# Side-chain mutations in a minibinder against a CdiI immunity protein

An isoleucine stands out amid the acidic side chains of the target site, where both interface helices of a 92-residue minibinder converge on it. The target is a CdiI immunity protein domain-containing protein from Gammaproteobacteria. All structures and binding effects described here are computed, not measured.

Target sequence: MKTLANLAFDYIWHLMFTDDDYLDPDFAIRLQESMPDYFAIMSDAEKAALAQVAEETQARLLAPPDEHGYSPRSLVTADQKQFLQDLISGEFFTQFD

Starting binder sequence: MSPERARKPLRRTGKALVRLIRKIRELQRLAARRGLTDEERHMYRARQALFRYQLRRARRNGFAETIYRRLMARPDVDDRLRRIIFRVLFIE

This is the structural model for those sequences.
Amino acid sequence: MKTLANLAFDYIWHLMFTDDDYLDPDFAIRLQESMPDYFAIMSDAEKAALAQVAEETQARLLAPPDEHGYSPRSLVTADQKQFLQDLISGEFFTQFD
Amino acid sequence: MSPERARKPLRRTGKALVRLIRKIRELQRLAARRGLTDEERHMYRARQALFRYQLRRARRNGFAETIYRRLMARPDVDDRLRRIIFRVLFIE
């Protein structure tokens, strides 16, 4: 379940946040159009697995700088932070009921 | 905040909303012509849910008024879509 949740999270993330210069937004929204049906019937275990991936991703992206001074946290947008929080809290899934 | 940083999320959200309007209208026209199959009804509901989600993203990013003006200017936005757009951007 965790590996499948990681895969699903990665594809959703790229569909939602990849720059228009690299991913045609019409194509990206076309691929997202099936997501509401899946999220509306997703089991509690599946939701928890996605929430765990989001929590781990949040921890990694918002981590303080490493020993070389590198951290992605300055690049994380408010939209991305809200998406992570919505998954962690479970609020994301209520938007598709 | 740089203007370039603000422009990219607005452009992305606007393009997504316009494409969803077009797809919702395609399904409405199909419904009027011959009705929808069960699968097409699911697709219609799914696109409406995603449309509301993208409107919430636009509001969260501070684009509510700009997006409202752009969408209301479109001839293919019917009364049902107008109610959804106004409710999500300004009421919810």
């Amino acid at each position: 379940m965790k590996t499948l949740a990681n895969l699903a999270f990665d594809y959703i993330w790229h569909l939602m946040f990849t720059d228009d210069d690299y991913l045609d937004p019409d194509f990206a929204i076309r691929l997202q159009e099936s997501m509401p049906d899946y999220f509306a019937i997703m089991s509690d275990a599946e939701k928890a697995a996605l929430a765990q991936v989001a929590e781990e991703t949040q921890a990694r992206l918002l981590a303080p700088p490493d020993e070389h001074g590198y951290s992605p946290r300055s690049l994380v947008t408010a939209d991305q932070k809200q998406f992570l929080q919505d998954l962690i809290s479970g609020e994301f899934f209520t938007q598709f009921d | 905040m740089s203007p370039e940083r603000a422009r990219k999320p607005l452009r992305r959200t606007g393009k997504a909303l316009v494409r969803l309007i077009r797809k919702i209208r395609e399904l409405q026209r199909l419904a009027a012509r011959r009705g929808l199959t069960d699968e097409e009804r699911h697709m219609y509901r799914a696109r409406q849910a995603l449309f509301r989600y993208q409107l919430r993203r636009a509001r969260r990013n501070g684009f509510a008024e700009t997006i409202y003006r752009r969408l209301m200017a479109r001839p293919d936005v019917d009364d049902r879509l107008r109610r959804i757009i106004f409710r999500v951007l300004f009421i919810e």

That isoleucine, target Ile29, meets binder Ala16, Arg19, Leu20, Leu50 and Gln54. Every mutation below is in the binder, and target residues are labelled as such. Each candidate is built on and compared with the reference, meaning the best design so far.

## Arg60→Val

Arg60→Val, in helix 2, is predicted to be strongly beneficial and gives a new reference. Arginine rests against target Gln82, whereas valine contacts target Ala78 too, suggesting that a compact nonpolar group suits this helical surface. Binder Arg12 also gains a hydrogen bond to the target Met16 backbone, and binder Arg56 gains one to target Gln95.

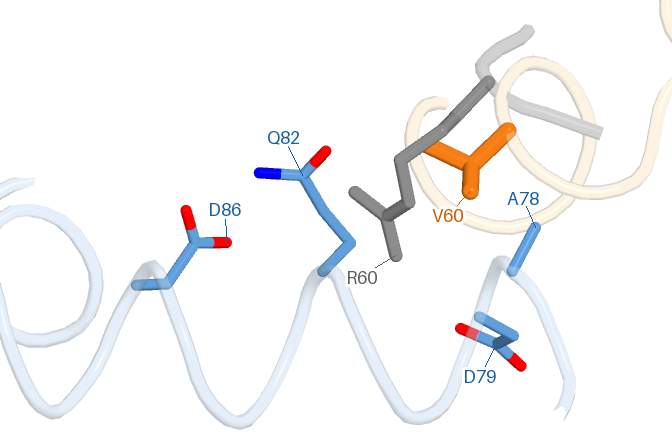
Arg60→Val, with the old side chain gray, the new one orange, and target Ala78, Asp79, Gln82 and Asp86 blue. In every panel, a dashed line is a polar contact in that particular model; the text counts only contacts that most of the models share.

## Val60→Phe

With Val60→Phe, predicted affinity falls sharply, so valine stays. Its contacts with target Ala78 and Gln82 give way to an arrangement that cannot be modelled reliably. The ring may be too bulky.

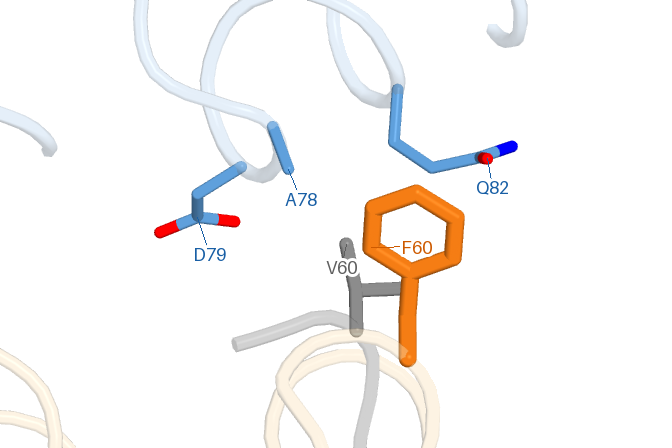
Val60→Phe beside target Ala78, Asp79 and Gln82.

## His42→Phe

The His42→Phe candidate is predicted to bind worse and is dropped. Phenylalanine, in helix 2, lies against target Asp37, which histidine only grazes, while binder Arg12 loses contacts with target Met16 and Phe17. A nonpolar ring is plausibly a poor neighbor for a carboxylate.

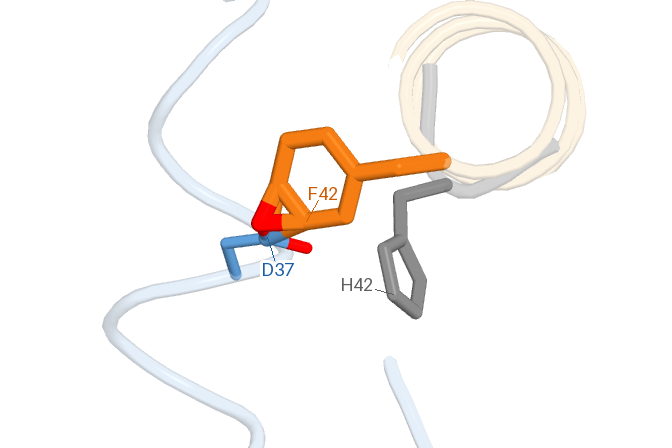
His42→Phe beside target Asp37.

## His42→Glu

His42→Glu is predicted to be neutral, leaving the reference unchanged. Both side chains hardly reach target Asp37, which may be why the added negative charge is tolerated.

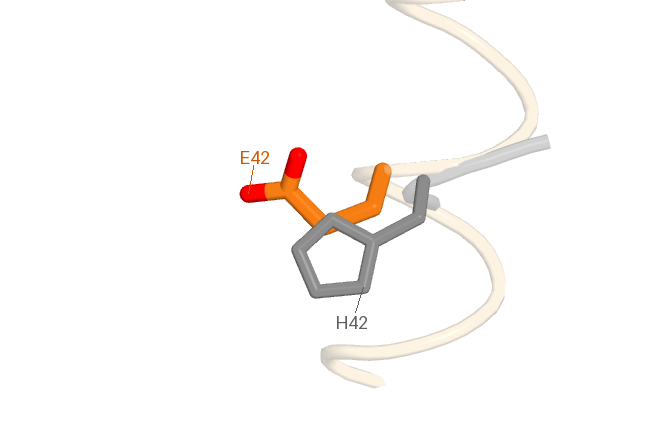
His42→Glu, with no target residue near enough to draw.

## Lys8→Gly

Lys8→Gly leaves predicted affinity about level and is not adopted. Lysine, in helix 1, forms salt bridges with target Asp19 and Asp21, while glycine merely brushes target Asp20. These ion pairs seem to add little, as is common where water competes for the charges.

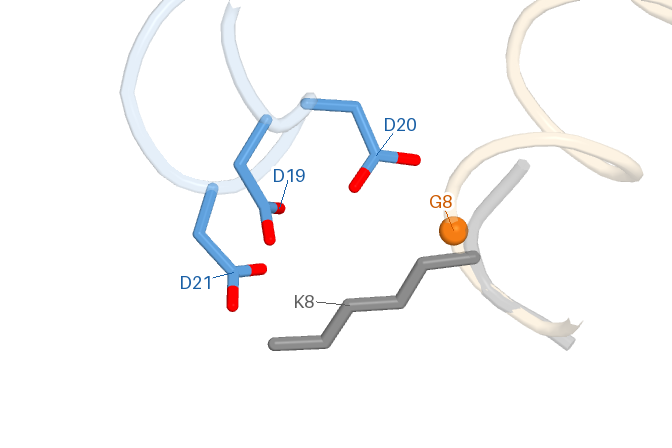
Lys8→Gly near target Asp19, Asp20 and Asp21.

## Asn61→Lys

Asn61→Lys is predicted to be neutral, and asparagine stays in helix 2. A salt bridge replaces the hydrogen bond to target Asp79. Any benefit may be offset elsewhere, as binder Arg57 loses packing against that aspartate and binder Arg12 trades target Met16 and Phe17 for target Asp20.

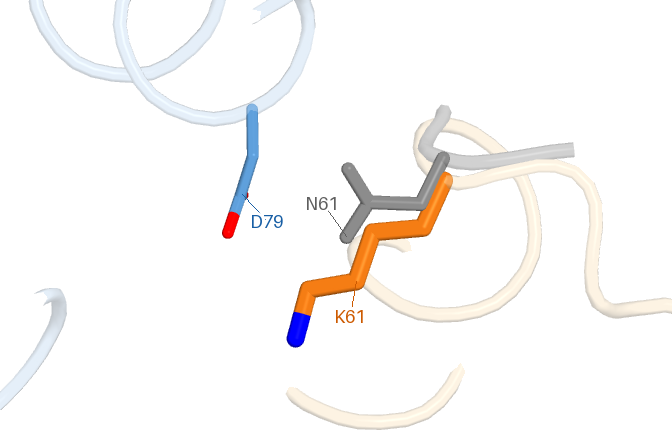
Asn61→Lys beside target Asp79.

## Arg12→Asn

The Arg12→Asn candidate is expected to be a much weaker binder and is discarded. Arginine reaches from helix 1 to hydrogen-bond with the backbone of target Met16 and Thr18, lying against target Phe17 and Pro25. Asparagine contacts only target Asp20 and appears too short to substitute.

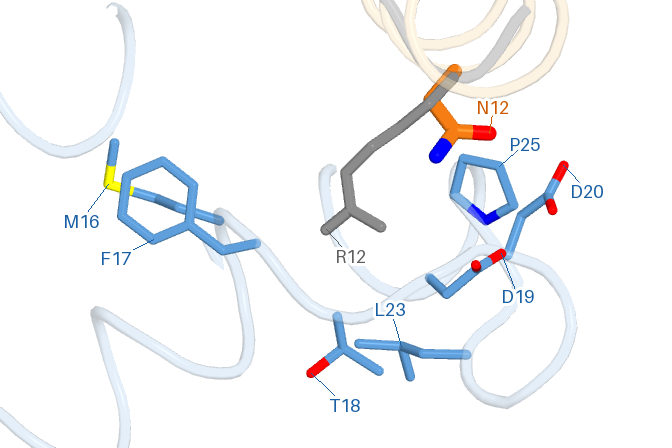
Arg12→Asn among target Met16, Phe17, Thr18, Asp20 and Pro25.

## Arg12→Asn/Ala49→Thr

Arg12→Asn/Ala49→Thr is predicted to be strongly deleterious, and neither mutation is kept. In the reference, binder Ala49 in helix 2 touches target Phe96, but the candidate's contacts are too uncertain to interpret. Arg12→Asn is already costly alone, so the threonine's effect remains unknown.

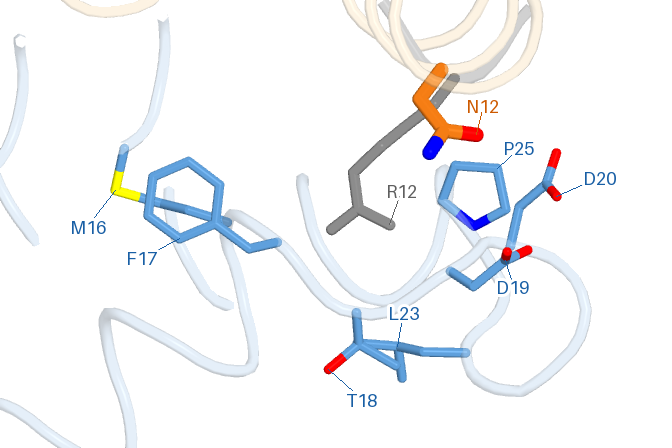
Arg12→Asn in the double mutant, near target Met16, Phe17, Thr18 and Pro25.

## Val60→Ala

The Val60→Ala candidate is predicted to bind far worse, and the reference stands. No dependable placement emerges to explain this, though a lone methyl group may underfill the space beside target Ala78 and Gln82.

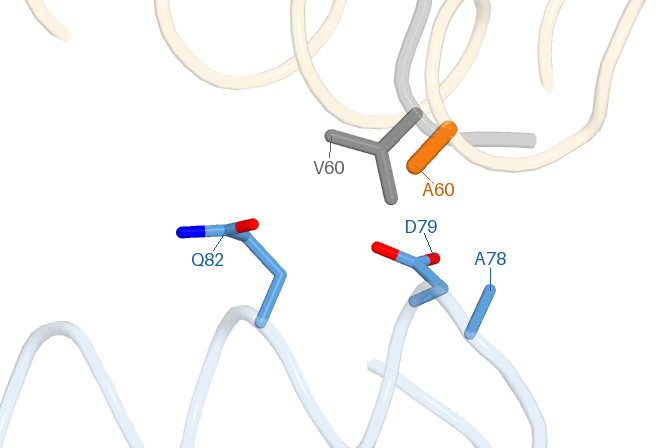
Val60→Ala facing target Ala78, Asp79 and Gln82.

## Lys8→His/Arg47→Asn

Predicted affinity falls with Lys8→His/Arg47→Asn, which is set aside. Histidine makes no lasting target contact, and asparagine in helix 2 forfeits arginine's salt bridge to target Glu33. Since glycine is tolerated at binder position 8, the loss of Arg47 is the likelier cause, although it is not tested alone.

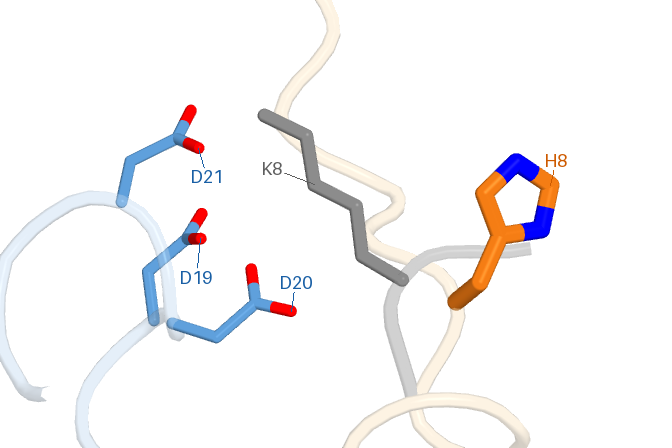
Lys8→His near target Asp19, Asp20 and Asp21.

## Pro9→Ile/Arg19→Tyr

With Pro9→Ile/Arg19→Tyr, predicted affinity rises sharply, and both helix 1 mutations enter the reference. Binder Arg19 pairs with target Asp26 and Glu33 but sits near the like charge of target Arg30. Tyrosine keeps the packing on target Asp26, Ile29 and Arg30 without that repulsion and hydrogen-bonds to target Glu33.

Proline has no stable target contact and isoleucine only skims target Thr77, but replacing proline may steady the helix. Binder Arg5 gains a hydrogen bond to the target Leu75 backbone, and binder Arg11 a salt bridge to target Asp21. Neither mutation can be credited separately.

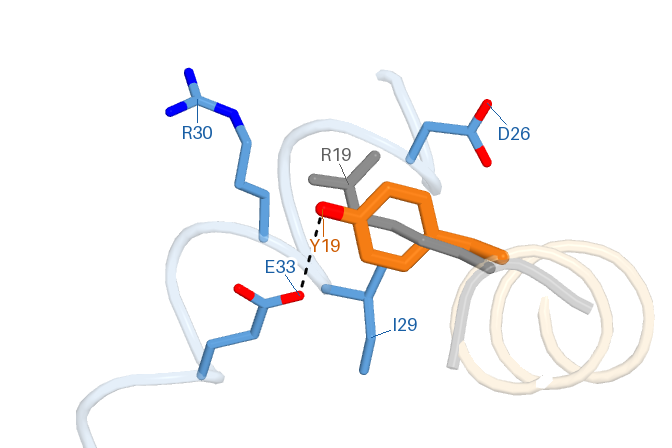
Arg19→Tyr among target Asp26, Ile29, Arg30 and Glu33.

## Val60→Arg

Val60→Arg is predicted to be strongly deleterious, so valine remains. Arginine forms salt bridges with target Asp79 and Asp86 but gives up target Ala78, and binder Tyr19 loses contact with target Asp26. Close nonpolar fit appears to matter more here than complementary charge.

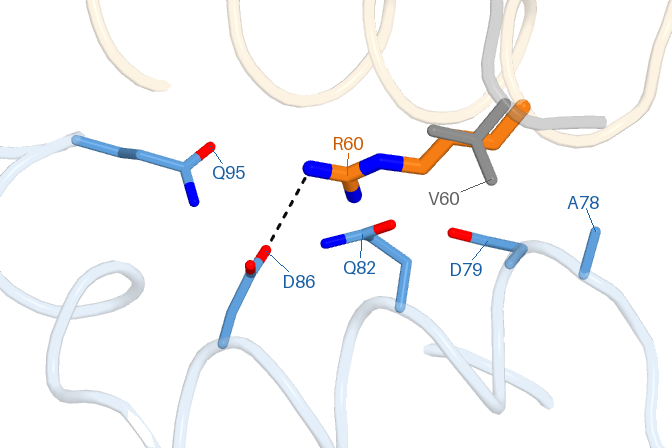
Val60→Arg with target Ala78, Asp79, Gln82 and Asp86.

## Arg12→Leu

The Arg12→Leu candidate is expected to be a weaker binder and is not retained. Leucine meets target Pro25 but loses arginine's contact with target Phe17, and its side chain cannot hydrogen-bond to the target Thr18 backbone. The salt bridge from binder Arg11 to target Asp21 also disappears. Hydrophobic contact alone seems insufficient.

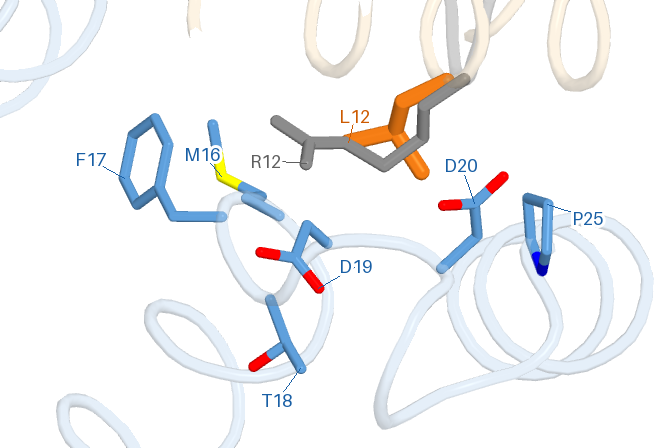
Arg12→Leu near target Phe17, Thr18 and Pro25.

## Arg56→Asn

Predicted affinity falls steeply with Arg56→Asn, and arginine is kept. From helix 2, arginine lies along target Gln95 and hydrogen-bonds to it, whereas asparagine finds no persistent partner. As at binder position 12, the shorter polar side chain probably lacks the reach.

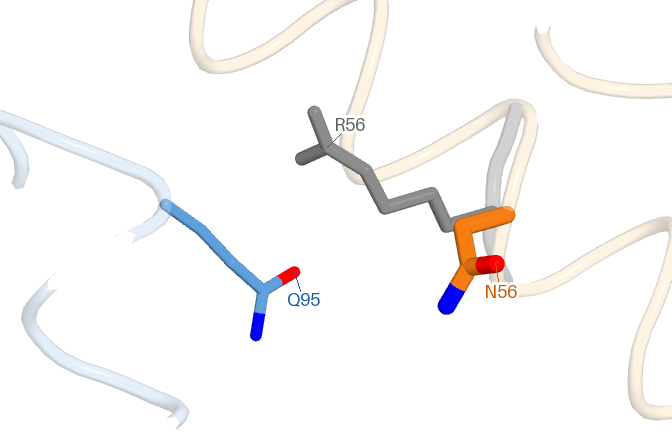
Arg56→Asn beside target Gln95.

## Ala46→Val

The Ala46→Val candidate is predicted to bind better and becomes the reference. Valine, in helix 2, preserves alanine's contact with target Pro36 and adds target Glu33, plausibly filling spare room. Helix 1 contacts shift too: binder Arg12 gains target Pro25 and the target Phe17 backbone, and binder Arg22 pairs with target Asp26, while binder Tyr19 loses its hydrogen bond to target Glu33.

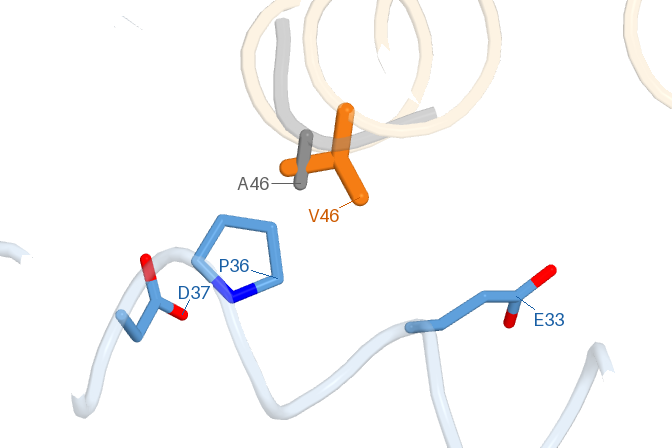
Ala46→Val beside target Glu33, Pro36 and Asp37.

## Ile9→Val

Ile9→Val is predicted to be neutral, so isoleucine stays. Its glancing contact with target Thr77 vanishes, and binder Met1 touches that residue instead. Although binder Arg12 and Asn61 lose some hydrogen bonding, either branched side chain seems adequate at this peripheral position.

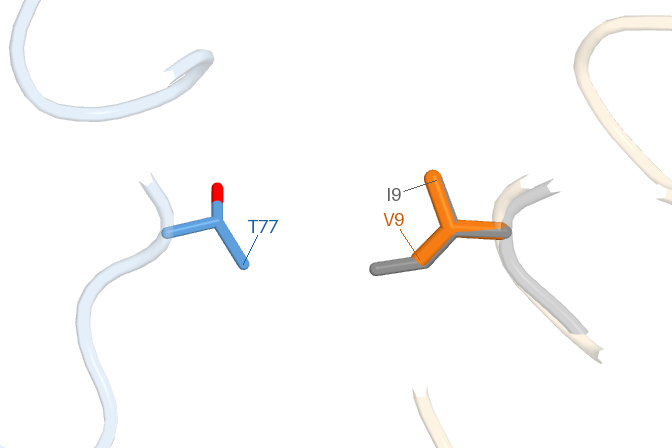
Ile9→Val near target Thr77.

## Lys8→His/Leu50→Gln

The Lys8→His/Leu50→Gln candidate is predicted to bind far worse and is rejected. Histidine exchanges a salt bridge to target Asp21 for a hydrogen bond to target Asp19. Leucine in helix 2 nestles against target Gln32, Glu33 and Phe96, whereas glutamine scarcely reaches target Pro36 and Gln95. Binder Met43 and Val46 also lose target Glu33. The lost packing is the likelier cause, but neither mutation is isolated.

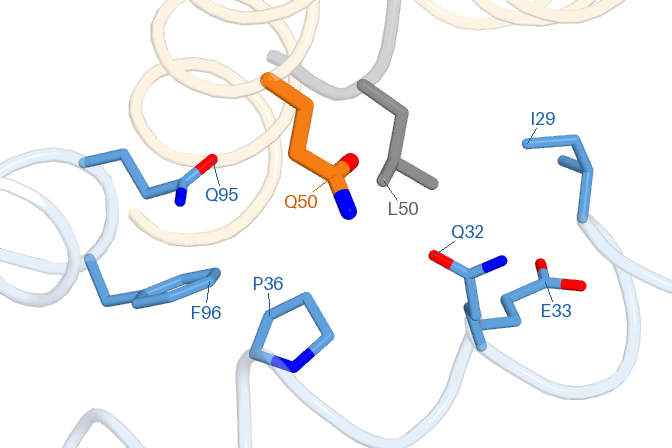
Leu50→Gln among target Gln32, Glu33, Pro36, Gln95 and Phe96.

## Lys15→His/His42→Asn

Lys15→His/His42→Asn is predicted to be deleterious and is not carried forward. In helix 1, histidine keeps lysine's contact with target Pro25 but not its salt bridge to target Asp20. Binder Asn42 still hydrogen-bonds to target Asp37, with less packing, and binder Arg22 parts from target Asp26. Weaker charge pairing may be responsible, though either mutation could contribute.

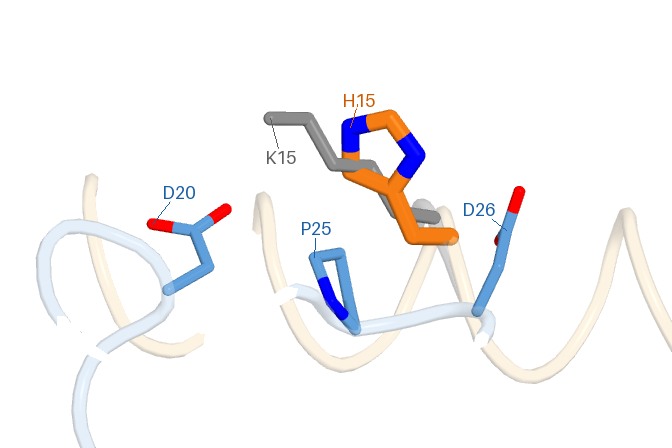
Lys15→His near target Asp20, Pro25 and Asp26.

## Pro9→Ile/Arg19→Tyr/Ala46→Val/Arg60→Val

The best design overall carries these four mutations. It is expected to be a much stronger binder than the start, and its interface is modelled with confidence.

Final binder sequence: MSPERARKILRRTGKALVYLIRKIRELQRLAARRGLTDEERHMYRVRQALFRYQLRRARVNGFAETIYRRLMARPDVDDRLRRIIFRVLFIE

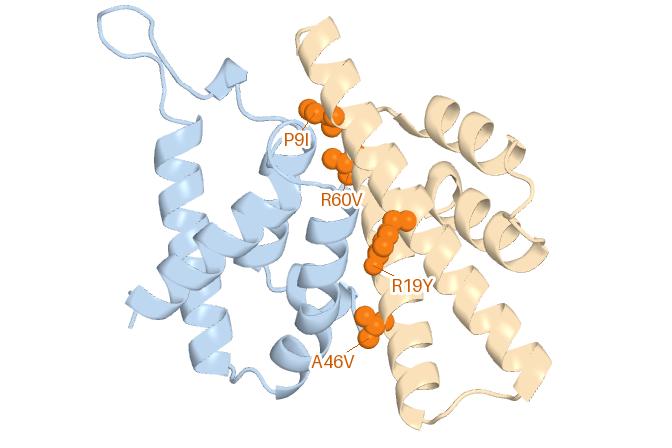
The final complex, with the target pale blue, the binder pale orange and side chains that differ from the start as orange spheres.

## What the predictions favor

On binder helix 1, the predictions favor long basic side chains facing the target's acidic loop. Arg12 has the clearest support, combining backbone hydrogen bonds with packing, while Arg11 and Lys15 pair with target Asp20. Binder Tyr19 over target Ile29 is favored together with isoleucine or valine at position 9.

On binder helix 2, they favor valine at positions 60 and 46 and the long reach of Arg56 toward target Gln95. Paired mutations suggest keeping binder Leu50 and Arg47. Binder Tyr53 contacts target Met16, Phe92 and Phe96, and binder Arg57 pairs with target Asp79, but neither is varied.

The changes to avoid are alanine, phenylalanine or arginine at binder position 60, shorter replacements for Arg12 or Arg56, and phenylalanine at position 42. Even on this acidic target, salt bridges alone are a poor guide to predicted affinity: those of binder Lys8 are dispensable, one at position 61 brings no net gain, and those at position 60 do not make up for the loss of valine.